The target, RNA polymerase sigma factor SigV: MRELEHEVKRAQRGDREAFIQLFRRLEPELYGLAKSILKRDEDCADAFQETTLKAYKSLSTLQKPKYFKTWVIRILINECNQLLRSRERTVVMAEVPERIRTSNYYEDSHKLDLREAVDRLDESLRIVIHLFYFQDLPIKEIASVLDITDGAVRARLHRARGILFDQVKQNREGKLAYESF

The starting design, a 63-residue minibinder: PKNMTPAERKDATHYYTIFIRIMGDLIQLTIDAGDESPEAKQALKDQKAVYAYLKEQKREVQQ

The site is a mostly helical surface of SigV, where Leu114, Tyr133, Phe134, Leu164, Phe165 and Val168 offer hydrophobic packing alongside charged Asp136 and Arg161. The binder's first helix lies against it. Below, residues numbered above 100 are the target's, and the rest are the binder's.

Every structure, and every gain, loss or lack of change in binding, is estimated by computation rather than measured. Each mutant is made from the current lead, initially the starting design.

## Mutant 1

What does p.Tyr15Arg + p.Ile20Trp do, given that Tyr15 rests on Phe134 and Ile20 has no regular partner?

Computed binding goes down, and the starting design stays. No reliable pose emerges, but charged arginine may be a poor substitute for an aromatic ring against Phe134.

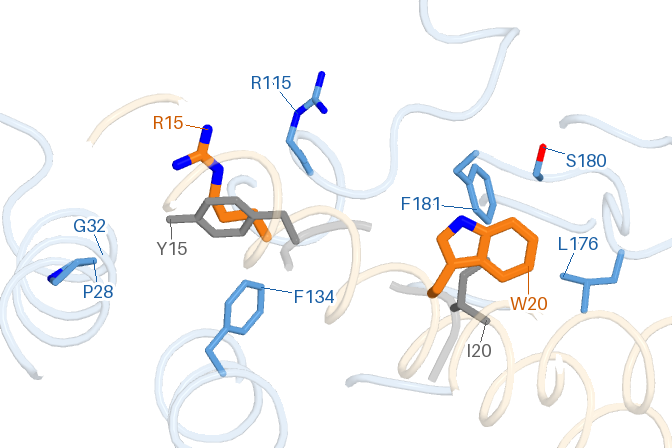
Binder mutations p.Tyr15Arg + p.Ile20Trp, with old side chains gray, new ones orange, and target residues, including Arg115 and Phe134, blue. Here and below, any dashes link polar atoms that lie close in one sampled model; the text follows the consensus of the predictions, so the two can differ.

## Mutant 2

Ile18 touches Tyr133 and Phe134, Arg21 meets Tyr133 and forms a salt bridge with Asp136, Leu29 leans on Arg161, and Ile20 lacks a stable contact. How does p.Ile18Tyr + p.Ile20Val + p.Arg21Met + p.Leu29Phe fare?

The set is predicted to be damaging and is dropped. Its placement is uncertain. Methionine cannot keep the salt bridge, though the two added rings could also be responsible.

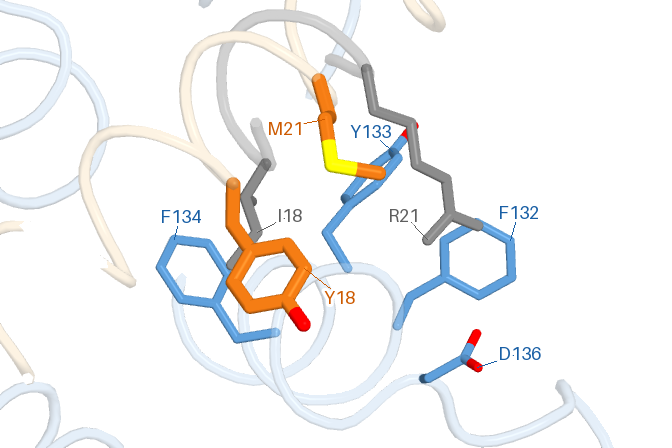
Mutations p.Ile18Tyr + p.Arg21Met beside target Tyr133, Phe134 and Asp136.

## Mutant 3

What follows from p.Asp11Glu + p.Leu29Glu, where Asp11 has no lasting target contact and Leu29 lies against Arg161?

Computed binding goes up, making this the current lead. The binder shifts, Glu11 forms a salt bridge with Arg115, and Glu29 forms another with Arg161 while hydrogen bonding to His158. Long acidic side chains plausibly suit these basic residues, although neither mutation can be credited alone.

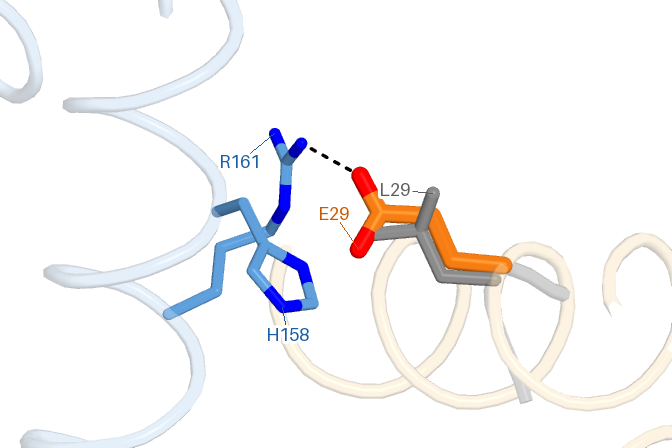
Mutation p.Leu29Glu near target His158 and Arg161, with the old binder laid onto the new pose.

## Mutant 4

Glu11 pairs with Arg115 and Glu29 with His158 and Arg161, while second-helix Tyr53 and Leu54 have no consistent target partners. What happens with p.Glu11Phe + p.Glu29Leu + p.Tyr53Trp + p.Leu54Phe?

This is expected to hurt greatly, and the current lead stands. The mutant has no dependable pose. Removing both acids while adding bulky rings may cost charge pairing and fit together.

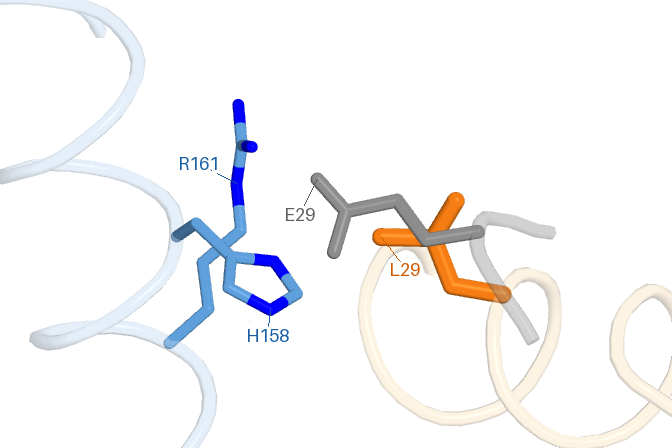
Mutation p.Glu29Leu beside target His158 and Arg161.

## Mutant 5

What is the effect of p.Tyr16Leu + p.Asp25Trp? Tyr16 touches Phe181, and Asp25 sits against Tyr133 and Arg161, hydrogen bonding to the tyrosine.

Computed binding goes down sharply, so neither is kept. New contacts cannot be assigned, but tryptophan is probably ill suited to a polar spot that holds a small acid.

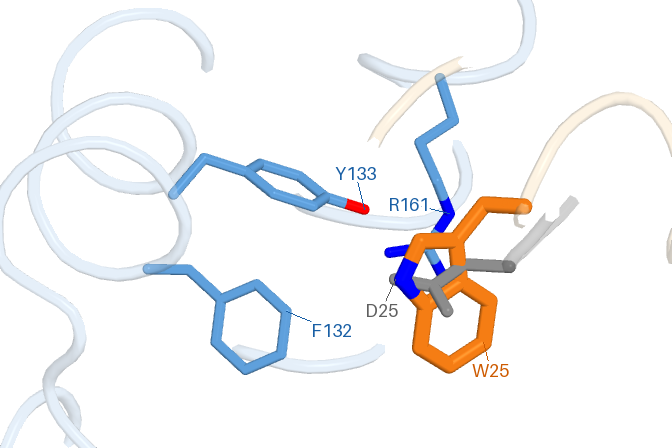
Mutation p.Asp25Trp with target Phe132, Tyr133 and Arg161.

## Mutant 6

Glu11 bridges to Arg115, and Tyr15 lies against Leu114, Arg115 and Phe134. How does the binder respond to p.Glu11Asp + p.Tyr15Trp?

The pair is predicted to be tolerated, without replacing the current lead. The larger ring of Trp15 also reaches Val118, while the shorter Asp11 loses the salt bridge. These effects may cancel, or both may be small.

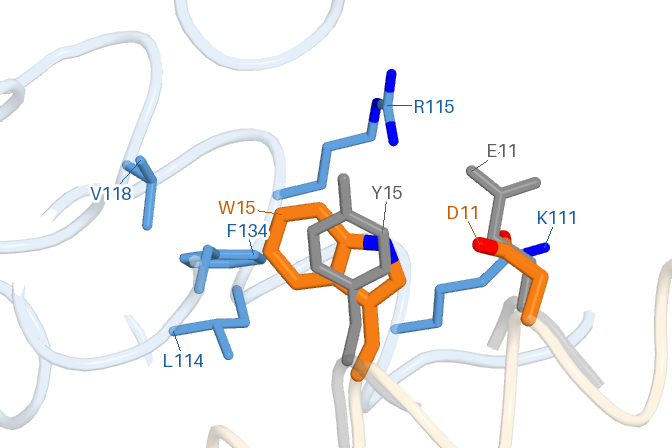
Mutations p.Glu11Asp + p.Tyr15Trp near target Leu114, Arg115, Val118 and Phe134.

## Mutant 7

What comes of p.Tyr16Leu + p.Asp46Glu, when Tyr16 contacts Phe181 and second-helix Asp46 only grazes Tyr178?

Computed binding holds about level, and the current lead stays. In a shifted pose, Leu16 brushes His110, Glu46 finds no regular partner, and Glu11 loses its bridge to Arg115. Since Leu16 is acceptable here, Trp25 is the likelier cause of the drop in mutant 5.

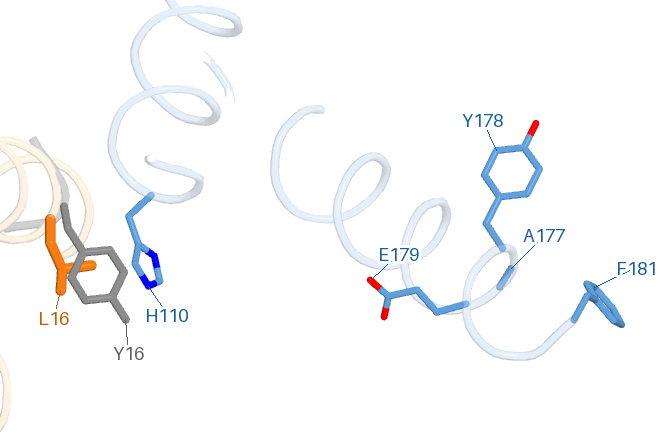
Mutation p.Tyr16Leu with target His110, Tyr178 and Phe181.

## Mutant 8

Tyr15 covers Leu114, Arg115 and Phe134, and Ile22 nestles against Tyr133 and Arg161. What does p.Tyr15Glu + p.Ile22Tyr bring?

It is predicted to be severely damaging and is discarded. With no trustworthy pose, the cause is an inference: glutamate puts a charge on a largely hydrophobic patch, and tyrosine may crowd the middle of the interface.

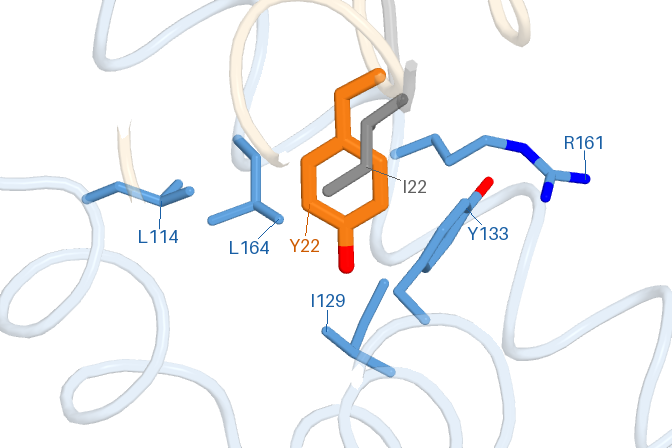
Mutation p.Ile22Tyr laid onto the earlier design's pose, with target Tyr133, Arg161 and Leu164.

## Mutant 9

How does p.Ile18Leu + p.Phe19Leu + p.Arg21Ile + p.Val50Phe compare? Ile18 touches Leu114, Tyr133 and Phe134, Phe19 meets Leu114 and Val168, and Arg21 engages Tyr133 and Asp136. Val50, on the second helix, has no persistent target contact.

Computed binding goes down steeply, leaving the current lead in place. The pose is unresolved. Losing both the Phe19 ring and the Arg21 salt bridge is a plausible cause.

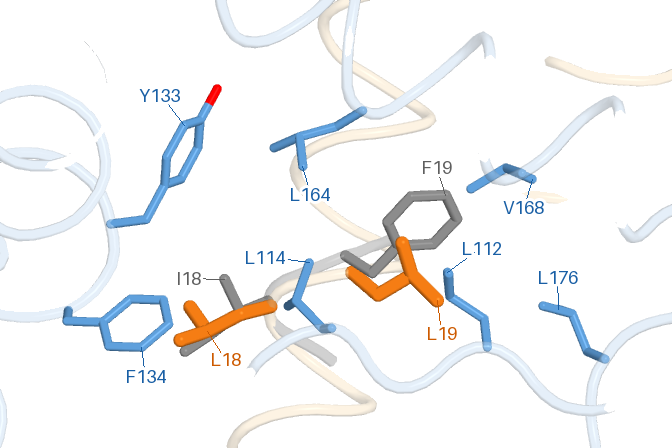
Mutations p.Ile18Leu + p.Phe19Leu among target Leu114, Tyr133, Phe134 and Val168.

## Mutant 10

Glu29 interacts with His158 and Arg161, whereas Val50 has no firm target contact. What results from p.Glu29Thr + p.Val50Trp?

The pair is expected to hurt and is set aside. Thr29 only skims Arg161, and Trp50 gains no stable partner. The binder moves, so Ile22 trades Arg161 for Leu114 and Glu11 parts from Arg115. Lost charge pairing at both ends of the interface may account for the decline.

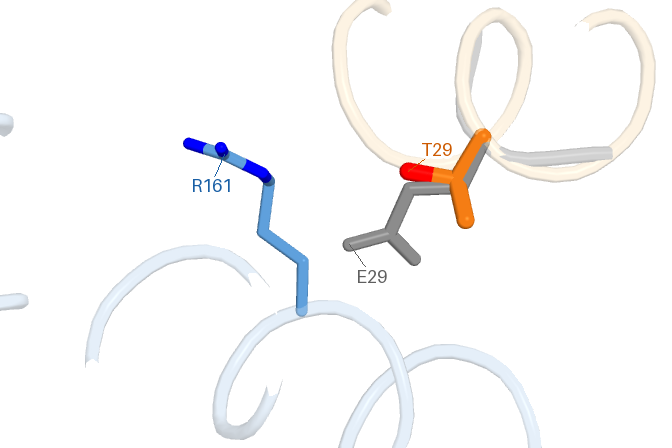
Mutation p.Glu29Thr beside target Arg161, with the old binder laid onto the new pose.

## Mutant 11

What about p.Tyr16Phe + p.Ile18Met + p.Asp25Pro + p.Val50Ala? Tyr16 meets Phe181, Ile18 touches Leu114, Tyr133 and Phe134, Asp25 hydrogen bonds to Tyr133 beside Arg161, and Val50 lacks a regular partner.

These mutations are predicted to be highly damaging, and none is retained. No clear pose is found. Proline is the natural suspect, because it removes the side-chain hydrogen bond and tends to break helices.

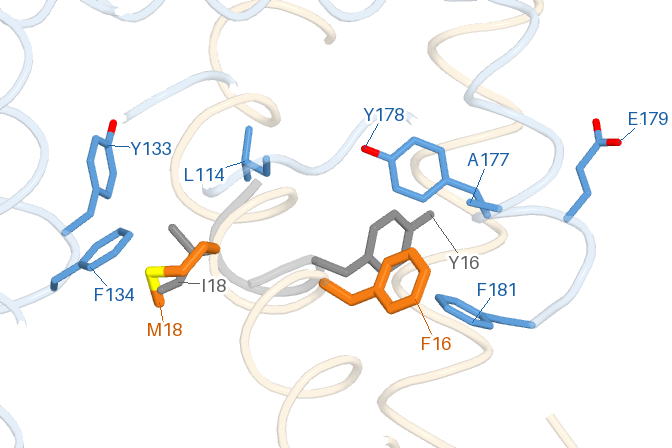
Mutations p.Tyr16Phe + p.Ile18Met near target Leu114, Tyr133, Phe134 and Phe181.

## Mutant 12

Arg21 lies along Tyr133 and pairs with Asp136, while Val50 makes no sustained target contact. What does p.Arg21Val + p.Val50Leu do?

Computed binding goes down, and the current lead is unchanged. The mutant cannot be placed reliably. As in mutants 2 and 9, the loss accompanies removal of Arg21, suggesting that its reach and charge matter, though each case includes other mutations.

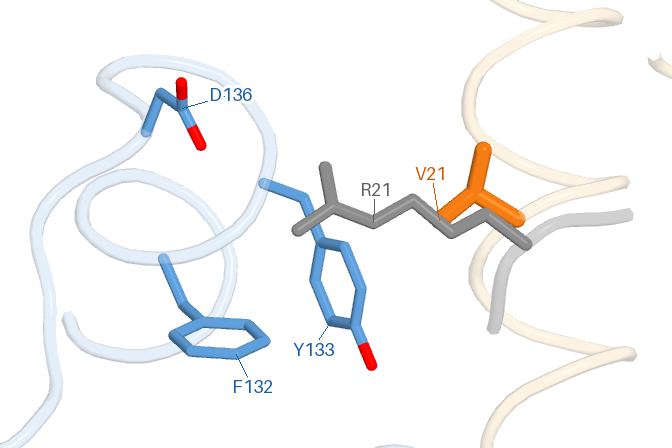
Mutation p.Arg21Val with target Phe132, Tyr133 and Asp136.

## Mutant 13

How does p.Glu11His + p.Tyr16Glu + p.Ile22Leu + p.Val50Ala turn out? Glu11 pairs with Arg115, Tyr16 touches Phe181, Ile22 meets Tyr133 and Arg161, and Val50 has no settled partner.

The combination is expected to hurt and is not adopted. Without a credible pose, contacts cannot explain why. Losing a salt bridge while exchanging an aromatic ring for a charge is one possibility.

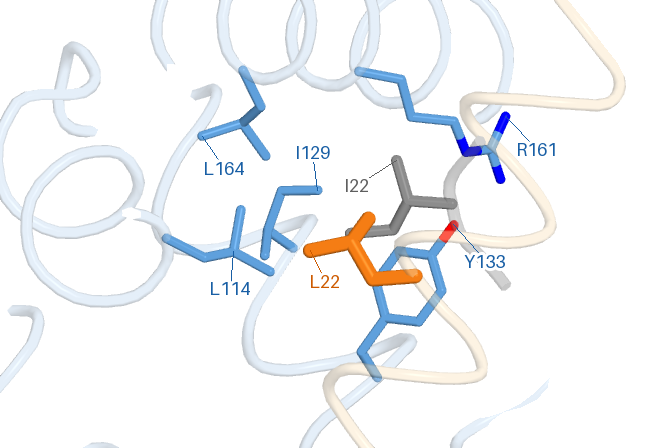
Mutation p.Ile22Leu among target Leu114, Tyr133, Arg161 and Leu164.

## Mutant 14

Tyr15 sits on Leu114, Arg115 and Phe134, and Leu26 on Arg161, Gly162 and Phe165. What is the effect of p.Tyr15Trp + p.Leu26Val?

The pair is predicted to be advantageous and becomes the current lead. Trp15 adds Val118 to the tyrosine's contacts, while Val26 keeps Arg161 and Phe165 but leaves Gly162. Broader hydrophobic cover may contribute, yet Trp15 brings no net gain in mutant 6, so the credit stays with the pair.

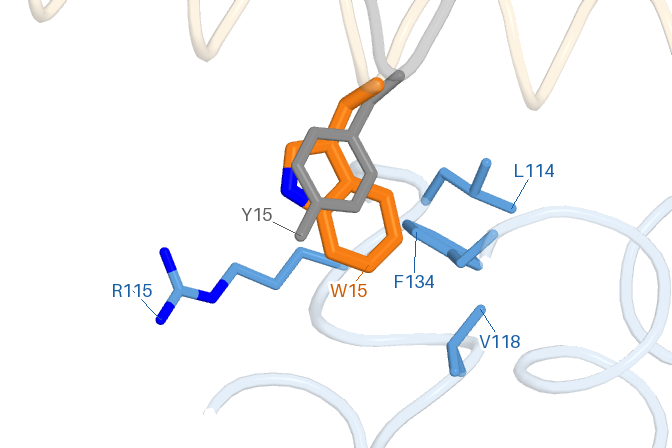
Mutation p.Tyr15Trp against target Leu114, Arg115, Val118 and Phe134.

## Mutant 15

What happens with p.Arg9Lys + p.Met23Ile + p.Val26Leu + p.Gln62Glu? Met23 touches Phe165, Tyr178 and Phe181, and Val26 touches Arg161 and Phe165. Neither Arg9 nor Gln62 regularly meets the target.

Computed binding goes up markedly, and all four enter the current lead. Ile23 contacts only Phe165, the restored Leu26 keeps the valine's partners, and Lys9 and Glu62 stay unengaged. The binder resettles, bringing Tyr16 onto Leu114 and Phe19 onto Val118 and Leu164, while His14 leaves Phe134 and Ile18 leaves Leu114. Better seating of Phe19 may explain the gain, but no single mutation is isolated.

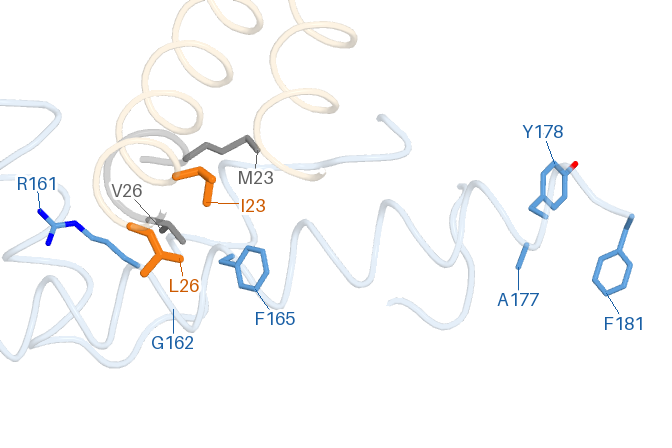
Mutations p.Met23Ile + p.Val26Leu with target Arg161, Phe165, Tyr178 and Phe181.

## Mutant 16

Trp15 covers Leu114, Arg115, Val118 and Phe134, Glu29 holds His158 and Arg161, and Thr13 and Glu62 lack stable partners. How does p.Thr13Val + p.Trp15Tyr + p.Glu29Leu + p.Glu62Leu fare?

Little change in binding is expected, so the current lead remains. Tyr15 gives up Val118, Leu29 merely rests on Arg161, and Val13 and Leu62 gain no contacts. Elsewhere Ile22 leaves Leu164, but His14 meets Phe134 and Tyr53 meets Lys175, which may compensate. The polar contacts of Glu29 appear dispensable in this setting.

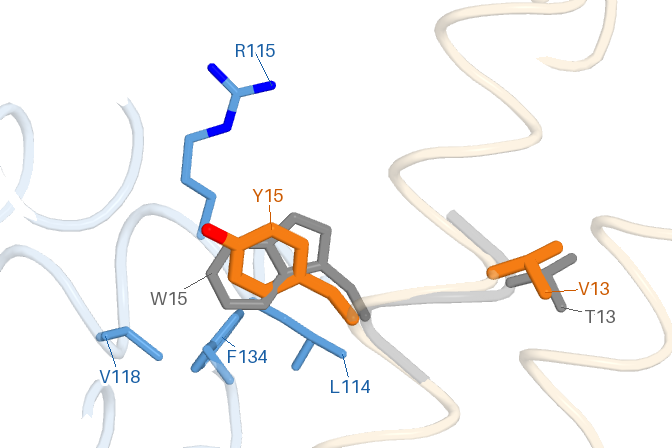
Mutations p.Thr13Val + p.Trp15Tyr with target Leu114, Arg115, Val118 and Phe134.

## Mutant 17

What follows from p.Glu11Asp + p.Trp15Tyr, with Glu11 bridging to Arg115 and Trp15 spanning Leu114, Arg115, Val118 and Phe134?

Together they are predicted to be tolerated, but are not carried forward. Asp11 keeps the salt bridge this time, and Tyr15 loses only Val118. Either aromatic ring seems adequate for this patch.

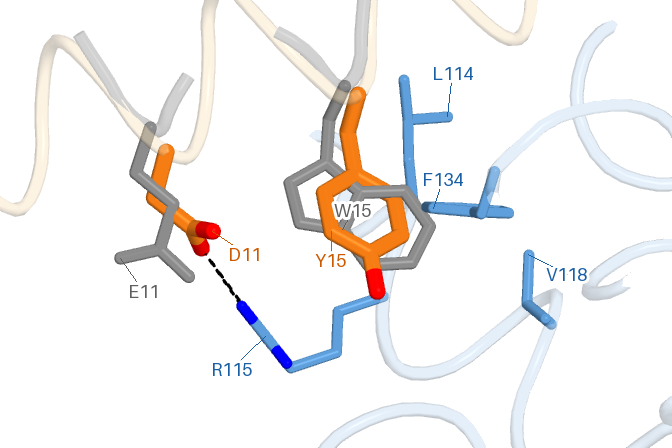
Mutations p.Glu11Asp + p.Trp15Tyr beside target Leu114, Arg115, Val118 and Phe134.

## Mutant 18

Glu11 pairs with Arg115, and Ile22 fits among Tyr133, Arg161 and Leu164. What does p.Glu11Arg + p.Ile22Leu do?

Computed binding stays about the same, as does the current lead's place at the top. Arg11 has no lasting contact, while Leu22 keeps the isoleucine's partners. The Arg115 bridge therefore looks optional here, and a similarly sized aliphatic side chain seems sufficient at position 22.

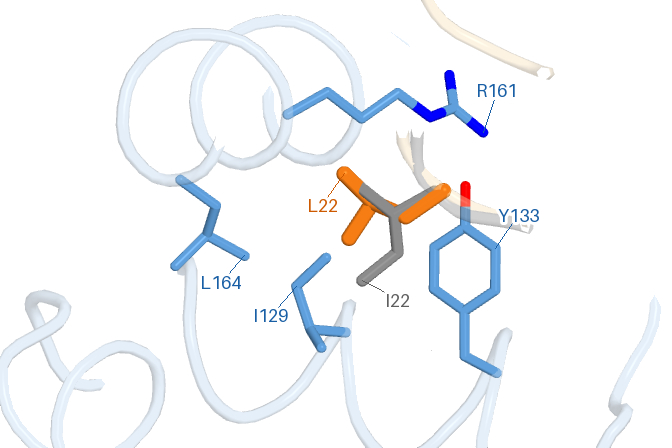
Mutation p.Ile22Leu among target Ile129, Tyr133, Arg161 and Leu164.

## What the predictions favor

The best design overall is mutant 15: PKNMTPAEKKEATHWYTIFIRIIGDLIQETIDAGDESPEAKQALKDQKAVYAYLKEQKREVEQ

It carries p.Arg9Lys + p.Asp11Glu + p.Tyr15Trp + p.Met23Ile + p.Leu29Glu + p.Gln62Glu. Its computed binding is far above that of the starting design, and its interface is modelled with confidence.

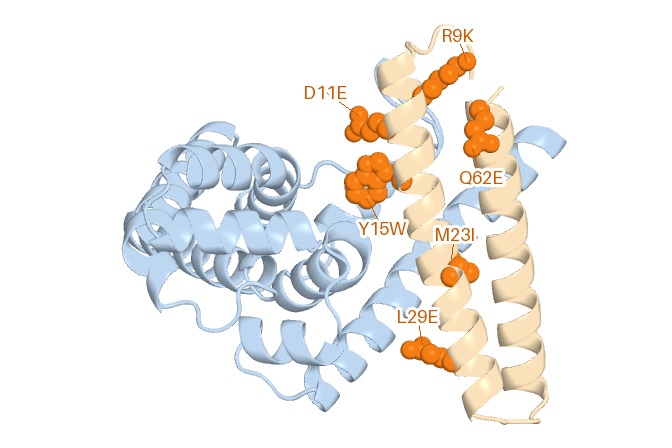
The final complex, with the target pale blue, the binder pale orange, and side chains that differ from the start as orange spheres.

The predictions favor a hydrophobic stripe along the binder's first helix. It has tryptophan or tyrosine at 15 against Leu114 and Phe134, Ile18 on Tyr133 and Phe134, and Phe19 among Leu114, Val118, Leu164 and Val168. Isoleucine or leucine fills position 22, and Ile23 and Leu26 cover Phe165. In the final model, the second helix adds Val50, Tyr53 and Leu54 around Val168, plus a salt bridge from Asp46 to Lys169.

Beside this stripe, they favor complementary charges, especially Arg21 facing Asp136 and Asp25 facing Tyr133 and Arg161. Acids at 11 and 29 suit Arg115 and Arg161 and are predicted to help together, although the best design tolerates losing either alongside other mutations.

The changes to avoid are a charge at 15, a bulky ring at 22, tryptophan or proline at 25, and replacement of Ile18, Phe19 or Arg21. Each of these warnings is inferred from mutants with several mutations.